User: The target is a nuclease from Alphaproteobacteria, possibly just one domain of it.

Target sequence: MARPSSPPAPIEVSGCHAIDGDTLRCGRVRIRLLGIDAAEQPGHCRHGRQCAPGDPRAQRAALQRFSSTKLTVTPIKTDRWGRLVAVVRTTSGENLSCLMLRAGASYVARWDDRDTILRSCRSAVREANHL

Starting minibinder: QKFSKKLLTSKRAILTLRFFMNLYLSSQPNISEKTADKLMKKAKKEKKKYRKMTFDEGFEYFKKLVKKAQ

Computed backbone of the complex, before any changes:
């Protein structure tokens, strides 16, 4: 079986709005931040699993602030829900997954394609694991 | 931007191109949601044509179609 080709180069996007602490809407596209799970209100998380801990409104507000400028999006894959799973960076190069981990989002190792977030956000992952 | 030189033969490559098509449409102030939906429907119908292109060729072809729809 053939391996997928390398990911495309990053693309610039603007006008993104935080849906919650781990998902942006940028026009017609929903973008899921790689490797993290934002807090959810009790009863509003997916069936059959626990909601990620923390303050969902605070995390959404944090993501909105971090997304106020242009972003670059490096696609990793599409999920079965039609979202683009991606590494998203600010124009200064800050990884939004790292920023959200520091803002209280959870690290989810099984979602971290090829340990990309673990390697890029090592200190933030360590801090998140001690919460 | 720099994209792969390989043909868009995989399902993942096609779905990735379609996400970039939607990002491009989102940046076009004179494209209605109805027109954007029609352009994406057409792109899905032309899947075999896109699989014979590189990412850059497919994206440029799509951008030309969008400009004609304006």
């Amino acid at each position: 079986m053939a391996r997928p080709s390398s990911p495309p180069a990053p693309i610039e996007v603007s006008g993104c709005h935080a849906i919650d602490g781990d998902t942006l809407r940028c026009g017609r596209v929903r973008i899921r931040l790689l490797g993290i799970d934002a807090a959810e209100q009790p009863g509003h998380c997916r069936h059959g699993r626990q909601c990620a801990p923390g303050d969902p409104r605070a995390q959404r507000a944090a993501l909105q602030r971090f997304s106020s400028t242009k972003l670059t999006v490096t696609p990793i894959k599409t999920d079965r829900w039609g979202r683009l799973v991606a590494v998203v960076r600010t124009t200064s190069g800050e990884n939004l997954s790292c920023l959200m981990l520091r803002a209280g989002a959870s690290y989810v190792a099984r979602w971290d394609d090829r340990d990309t977030i673990l390697r890029s956000c090592r200190s933030a992952v360590r801090e998140a694991n001690h919460l | 931007q720099k994209f792969s030189k390989k043909l868009l033969t995989s399902k993942r490559a096609i779905l990735t191109l379609r996400f970039f098509m939607n990002l491009y449409l989102s940046s076009q102030p004179n494209i209605s949601e109805k027109t954007a939906d029609k352009l994406m429907k057409k792109a899905k119908k032309e899947k075999k044509k896109y699989r014979k292109m590189t990412f850059d060729e497919g994206f440029e072809y799509f951008k030309k179609l969008v400009k004609k729809a304006q």

Where do they meet?

Advisor: The binder's first helix lies across target strands carrying I11, V13, V29, P75, T78 and L84, and reaches the loop residue P8. Binder T16, F19, F20 and L23 make these contacts, while the second helix sits beside R28 in a target loop. All structures here are computed, and every change in binding is a prediction rather than a measurement. Each variant is built on the reference, the best design so far, and compared with it.

User: Binder L15, in the first helix, grazes target T78, and A36, in the second, rests against R28. What do L15→I and A36→F do together?

Advisor: The variant ranks lower. Its position on the target is uncertain, so contacts offer no explanation, and neither mutation can be singled out.

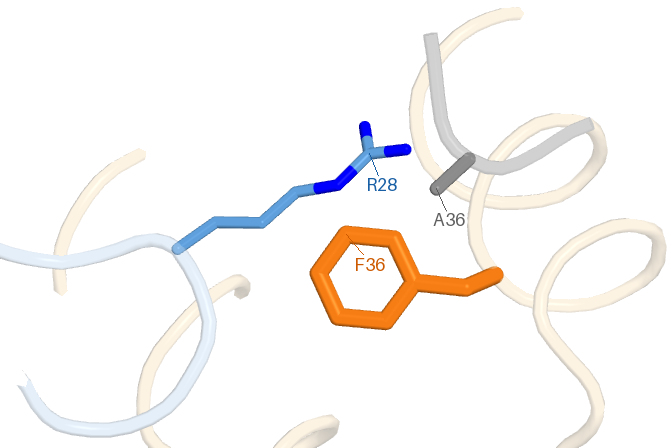
A36→F near target R28, with the old side chain gray, the new one orange and target residues blue. Throughout, dashed lines are the polar contacts of just the one model drawn; some don't hold up in repeat predictions, and the text doesn't count them.

User: F3, in the binder's opening loop, lies against target P8 and A9. What about F3→L?

Advisor: The mutation is predicted to be neutral and is not kept. No reliable pose emerges, but the aromatic ring appears dispensable.

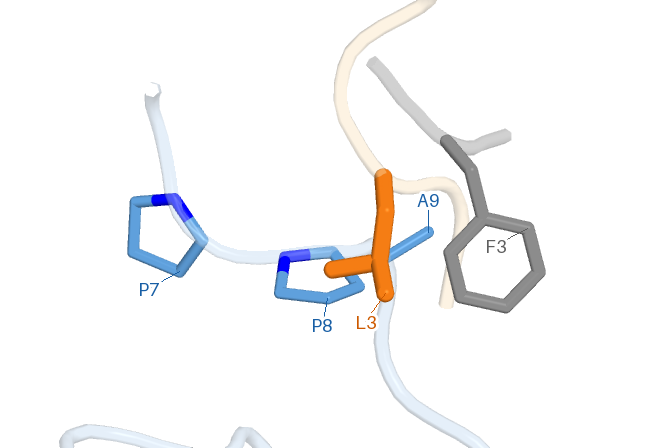
F3→L laid onto the earlier pose, with target P7, P8 and A9.

User: Binder E33, in the second helix, forms a salt bridge with target R28. What happens with E33→K?

Advisor: The ranking hardly moves. Where the lysine sits is unclear, but tolerance of a charge reversal suggests that this bridge contributes little.

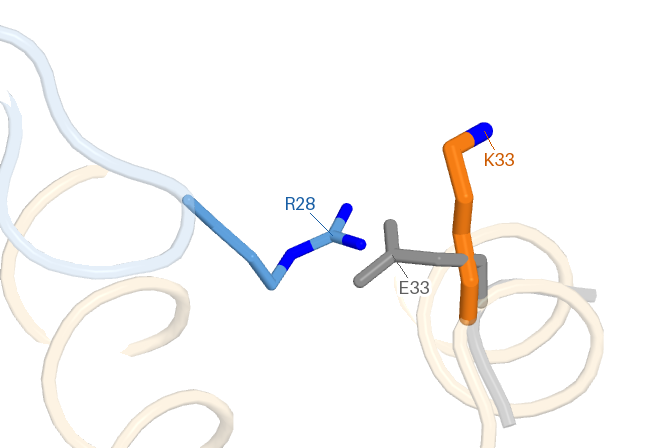
E33→K beside target R28.

User: And L15→Q, at the binder position that skims target T78?

Advisor: It is predicted to be neutral, so the reference stands. The pose is unsettled, though such a marginal contact plausibly has little need of a hydrophobic side chain.

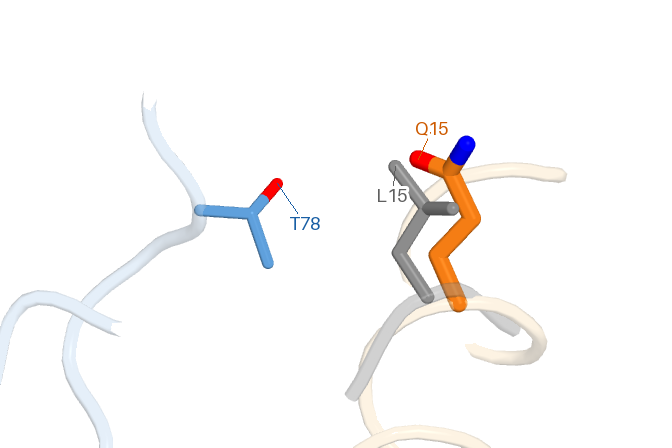
L15→Q near target T78.

User: Binder S26, in the first helix, touches target G27 and hydrogen-bonds to the backbone of R28. How does S26→V fare?

Advisor: It ranks about level and is set aside. Valine gives up the hydrogen bond and nestles against target V13, C26, R28 and V29. The binder shifts, parting its F20 from target I11 and its L23 from V29, so gains and losses may cancel.

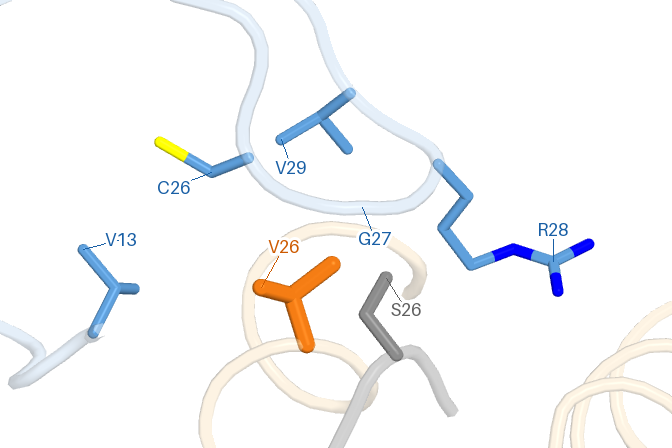
S26→V among target V13, C26, G27, R28 and V29.

User: Binder F19, in the first helix, sits against target V29, T78 and L84. What does F19→I do?

Advisor: It ranks far higher and becomes the reference. Isoleucine holds on to T78 and L84 and trades V29 for G82. As the pose shifts, binder T16 gains a hydrogen bond to T78, and F20 leaves target I11 and reaches L84. The smaller, still hydrophobic side chain probably lets the helix settle more snugly against the strands.

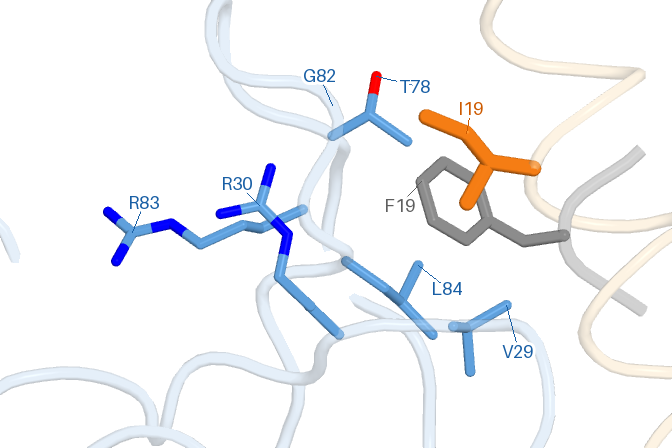
F19→I with target V29, T78, G82 and L84.

User: Binder L15 now has no lasting contact, while I19 touches target T78, G82 and L84. What about L15→K with I19→F?

Advisor: The pair is predicted to be strongly deleterious, and no dependable pose results. Restoring the ring undoes the previous gain, which is the likely cause, although the lysine may contribute.

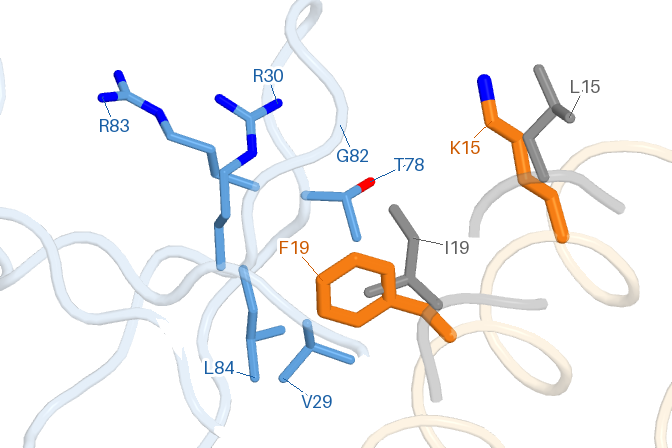
I19→F, made together with L15→K, near target V29, T78, G82 and L84.

User: Binder S27, late in the first helix, brushes target I11 and E12. What comes of S27→Q?

Advisor: The variant ranks much lower. The binder cannot be placed with confidence, so it is only a guess that a longer side chain lacks room beside this strand.

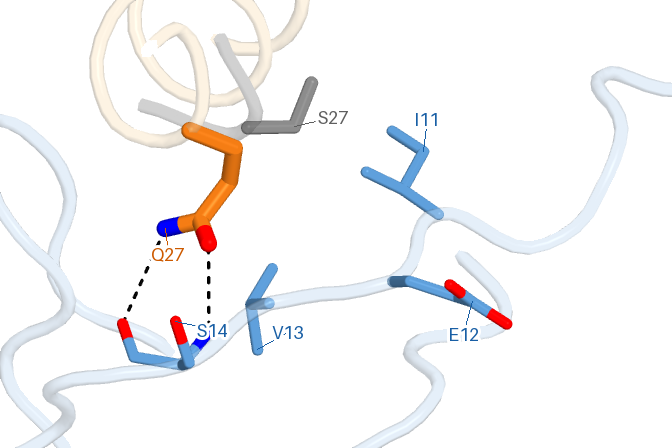
S27→Q near target I11, E12 and V13.

User: Q1, at the binder's tip, lightly touches target T78, and A36 still rests on R28. How do Q1→E and A36→F fare?

Advisor: Together they are predicted to be highly deleterious, with no trustworthy pose. Both variants containing F36 rank lower, which casts suspicion on it, but it never appears alone.

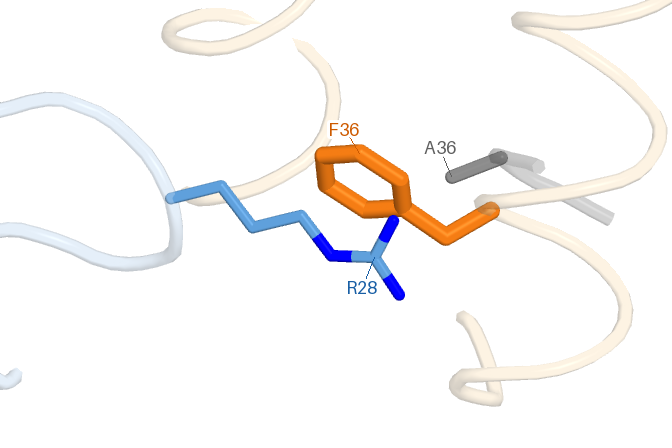
A36→F, from the variant that also carries Q1→E, beside target R28.

User: Binder F20, in the first helix, contacts target P8, P75 and L84. What does F20→M do?

Advisor: It ranks far lower. Methionine keeps P75 and L84 and exchanges P8 for I11. The binder moves: its I19 leaves G82 for V29, its L23 gains V13 and I31, and its N22 loses hold of R28. A flexible chain may fill this hydrophobic patch less well than a flat, rigid ring, despite the new contacts nearby.

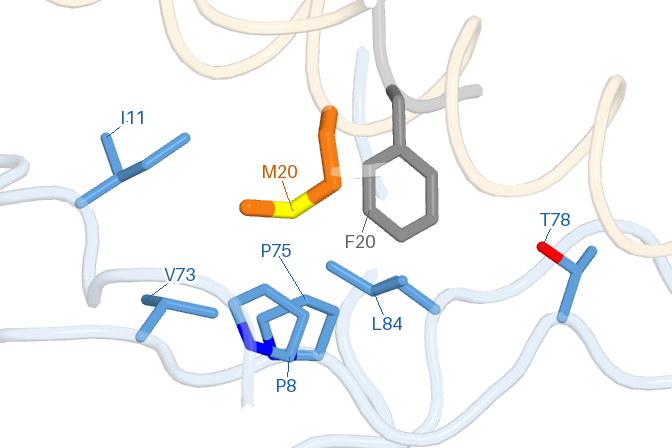
F20→M with target P8, I11, P75 and L84.

User: Binder N22, also in the first helix, leans on target R28 and hydrogen-bonds to it. What about N22→W?

Advisor: The prediction is strongly deleterious, and the pose is left in doubt. Tryptophan can stack on arginine, but here it may be too bulky, and it lacks the amide oxygen that can accept a hydrogen bond from R28.

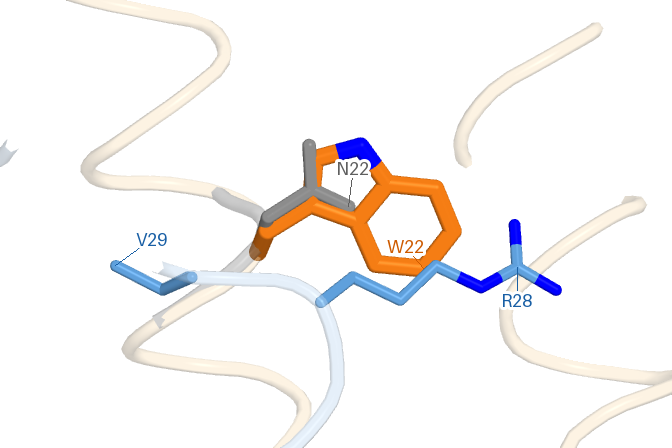
N22→W near target R28 and V29.

User: K2, in the binder's opening loop, has no consistent partner on the target. What happens with K2→Y?

Advisor: This one ranks lower. Tyrosine reaches target P8 and I76 and hydrogen-bonds to the I76 backbone, but the pose shifts and binder F20 loses P8. The contacts alone do not explain the drop, though the new ones may pull the helix out of its preferred position.

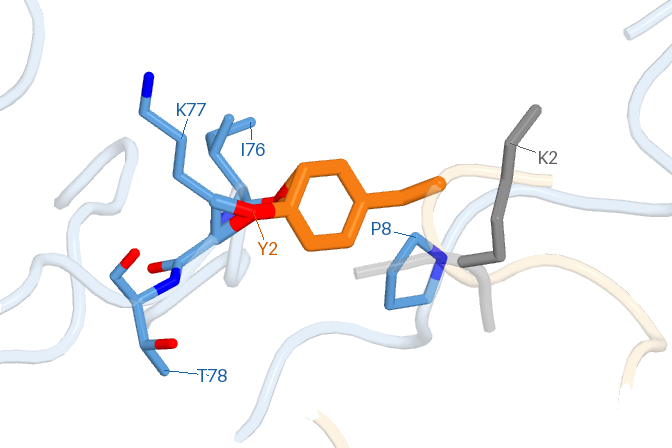
K2→Y with target P8 and I76, the old binder laid onto the new pose.

User: Binder F3 now only grazes target M1 and R3. And F3→M?

Advisor: It is predicted to be neutral and is not carried forward. Methionine touches target S5, and binder F20 loses P8. As with leucine, the result suggests that this loop position matters little.

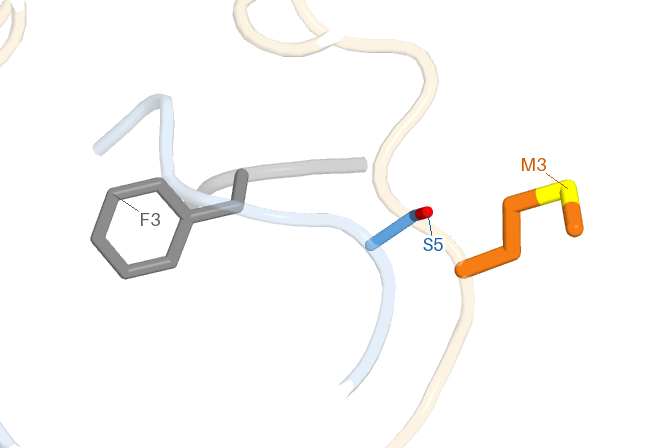
F3→M near target S5, the old binder laid onto the new pose.

User: What does A36→R do, where the binder's alanine lies against target R28?

Advisor: It ranks higher and becomes the reference. The new arginine lies against R28 despite their like charges, and the pose shifts. Binder L15 now rests on T78, while T16 meets K77 and hydrogen-bonds to the T78 backbone. Meanwhile I19 loses G82, and F20 loses P8 and L84. The benefit may come from reseating the first helix, since the arginine's own contact does not readily explain it.

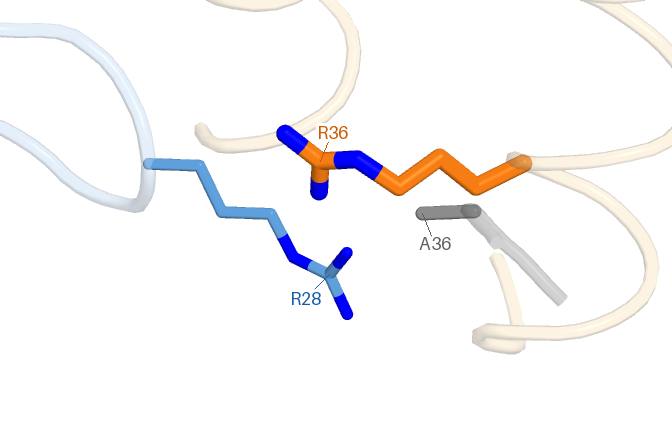
A36→R beside target R28.

User: Binder E33 still forms its salt bridge with target R28, and F59, in the third helix, touches I11. What about E33→V with F59→M?

Advisor: The pair is predicted to be beneficial and gives the new reference. V33 only skims R28, M59 has no stable target contact, and R36 comes off R28. Elsewhere, binder F20 gains target V73 and L84, and D56 hydrogen-bonds to the backbone of A9. Better seating of these neighbors may be the reason, but the credit cannot be divided between the mutations.

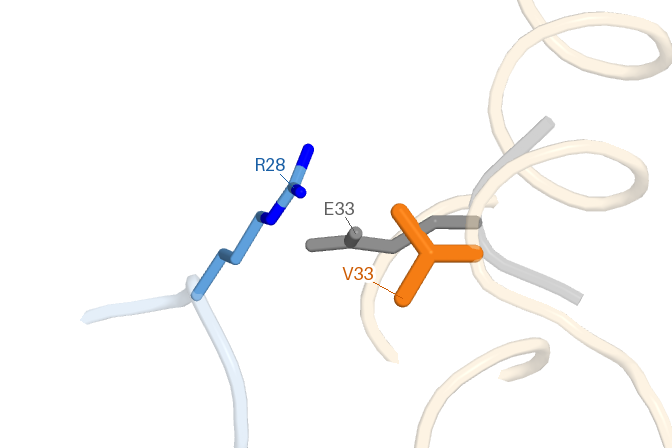
E33→V, made together with F59→M, near target R28.

User: Binder F3 brushes target S5, while L23, in the first helix, is surrounded by I11, V13, V29, I31 and V73. How do F3→M and L23→F fare?

Advisor: They rank far lower, without a credible pose. F3→M alone is neutral on an earlier reference, so L23→F is the likelier cause, perhaps because its ring overfills the pocket.

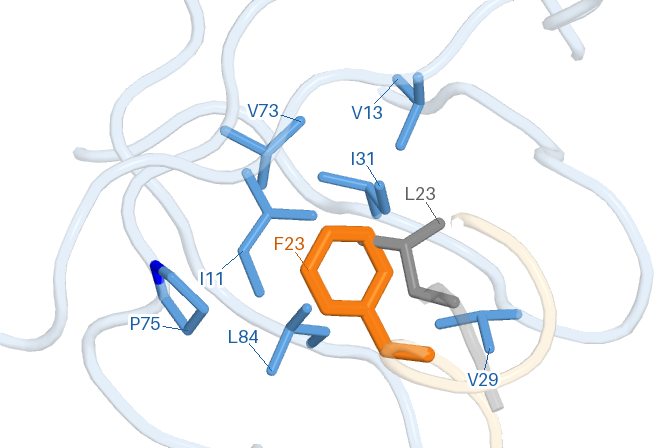
L23→F, from the variant that also carries F3→M, with target I11, V13, V29, I31 and V73.

User: And L23→M alone, in that same hydrophobic pocket?

Advisor: It is predicted to be strongly deleterious, and the binder's placement is uncertain. Methionine is close to leucine in size, so the pocket seems to select for a compact, branched shape as well as hydrophobicity.

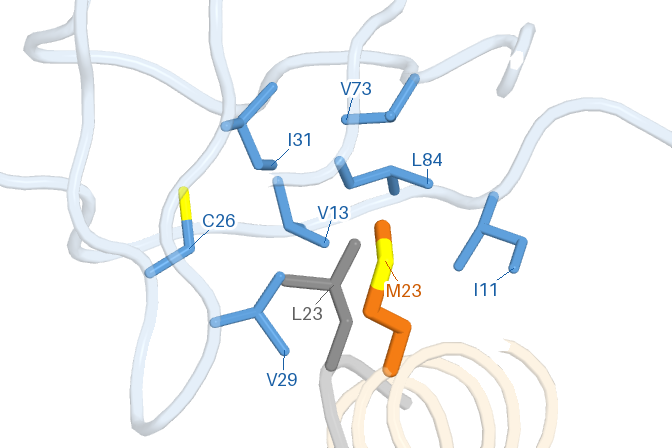
L23→M among target I11, V13, V29, I31 and V73.

User: Which design ranks highest overall?

Advisor: The one carrying F19→I, E33→V, A36→R and F59→M. It ranks far higher than the start, and its predicted interface is confident.

Final sequence: QKFSKKLLTSKRAILTLRIFMNLYLSSQPNISVKTRDKLMKKAKKEKKKYRKMTFDEGMEYFKKLVKKAQ

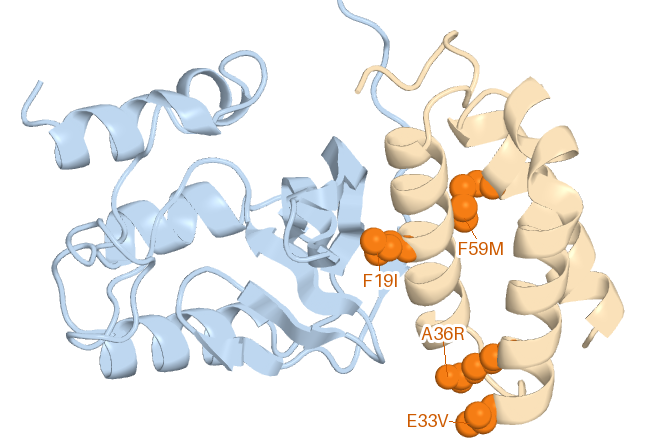
The final complex, with the target pale blue, the binder pale orange and side chains that differ from the start as orange spheres.

User: What does this target want from a binder?

Advisor: The predictions favor a helix fitted closely to the hydrophobic face of the target's strands. They prefer isoleucine to phenylalanine at binder position 19, against V29, T78 and L84. Position 20 suits an aromatic ring over I11, V73, P75 and L84, and position 23 suits leucine in the pocket of I11, V13, V29, I31 and V73.

Around this core, binder T16 hydrogen-bonds to T78, L15 leans on T78, Y24 covers I11 and a small S27 meets V13. The third helix adds F55 against P8 and P75, and D56 against P8 and the A9 backbone. Binder D37 keeps a salt bridge with R28. These contacts are mostly untested by mutation. Near R28, arginine is favored over alanine at 36, and the acid at 33 appears unnecessary.

The predictions argue against methionine at 20 or 23, tryptophan at 22, glutamine at 27 and tyrosine at 2, and less certainly against phenylalanine at 23 or 36. Extra contacts alone are a poor guide, and how the first helix sits appears to matter more.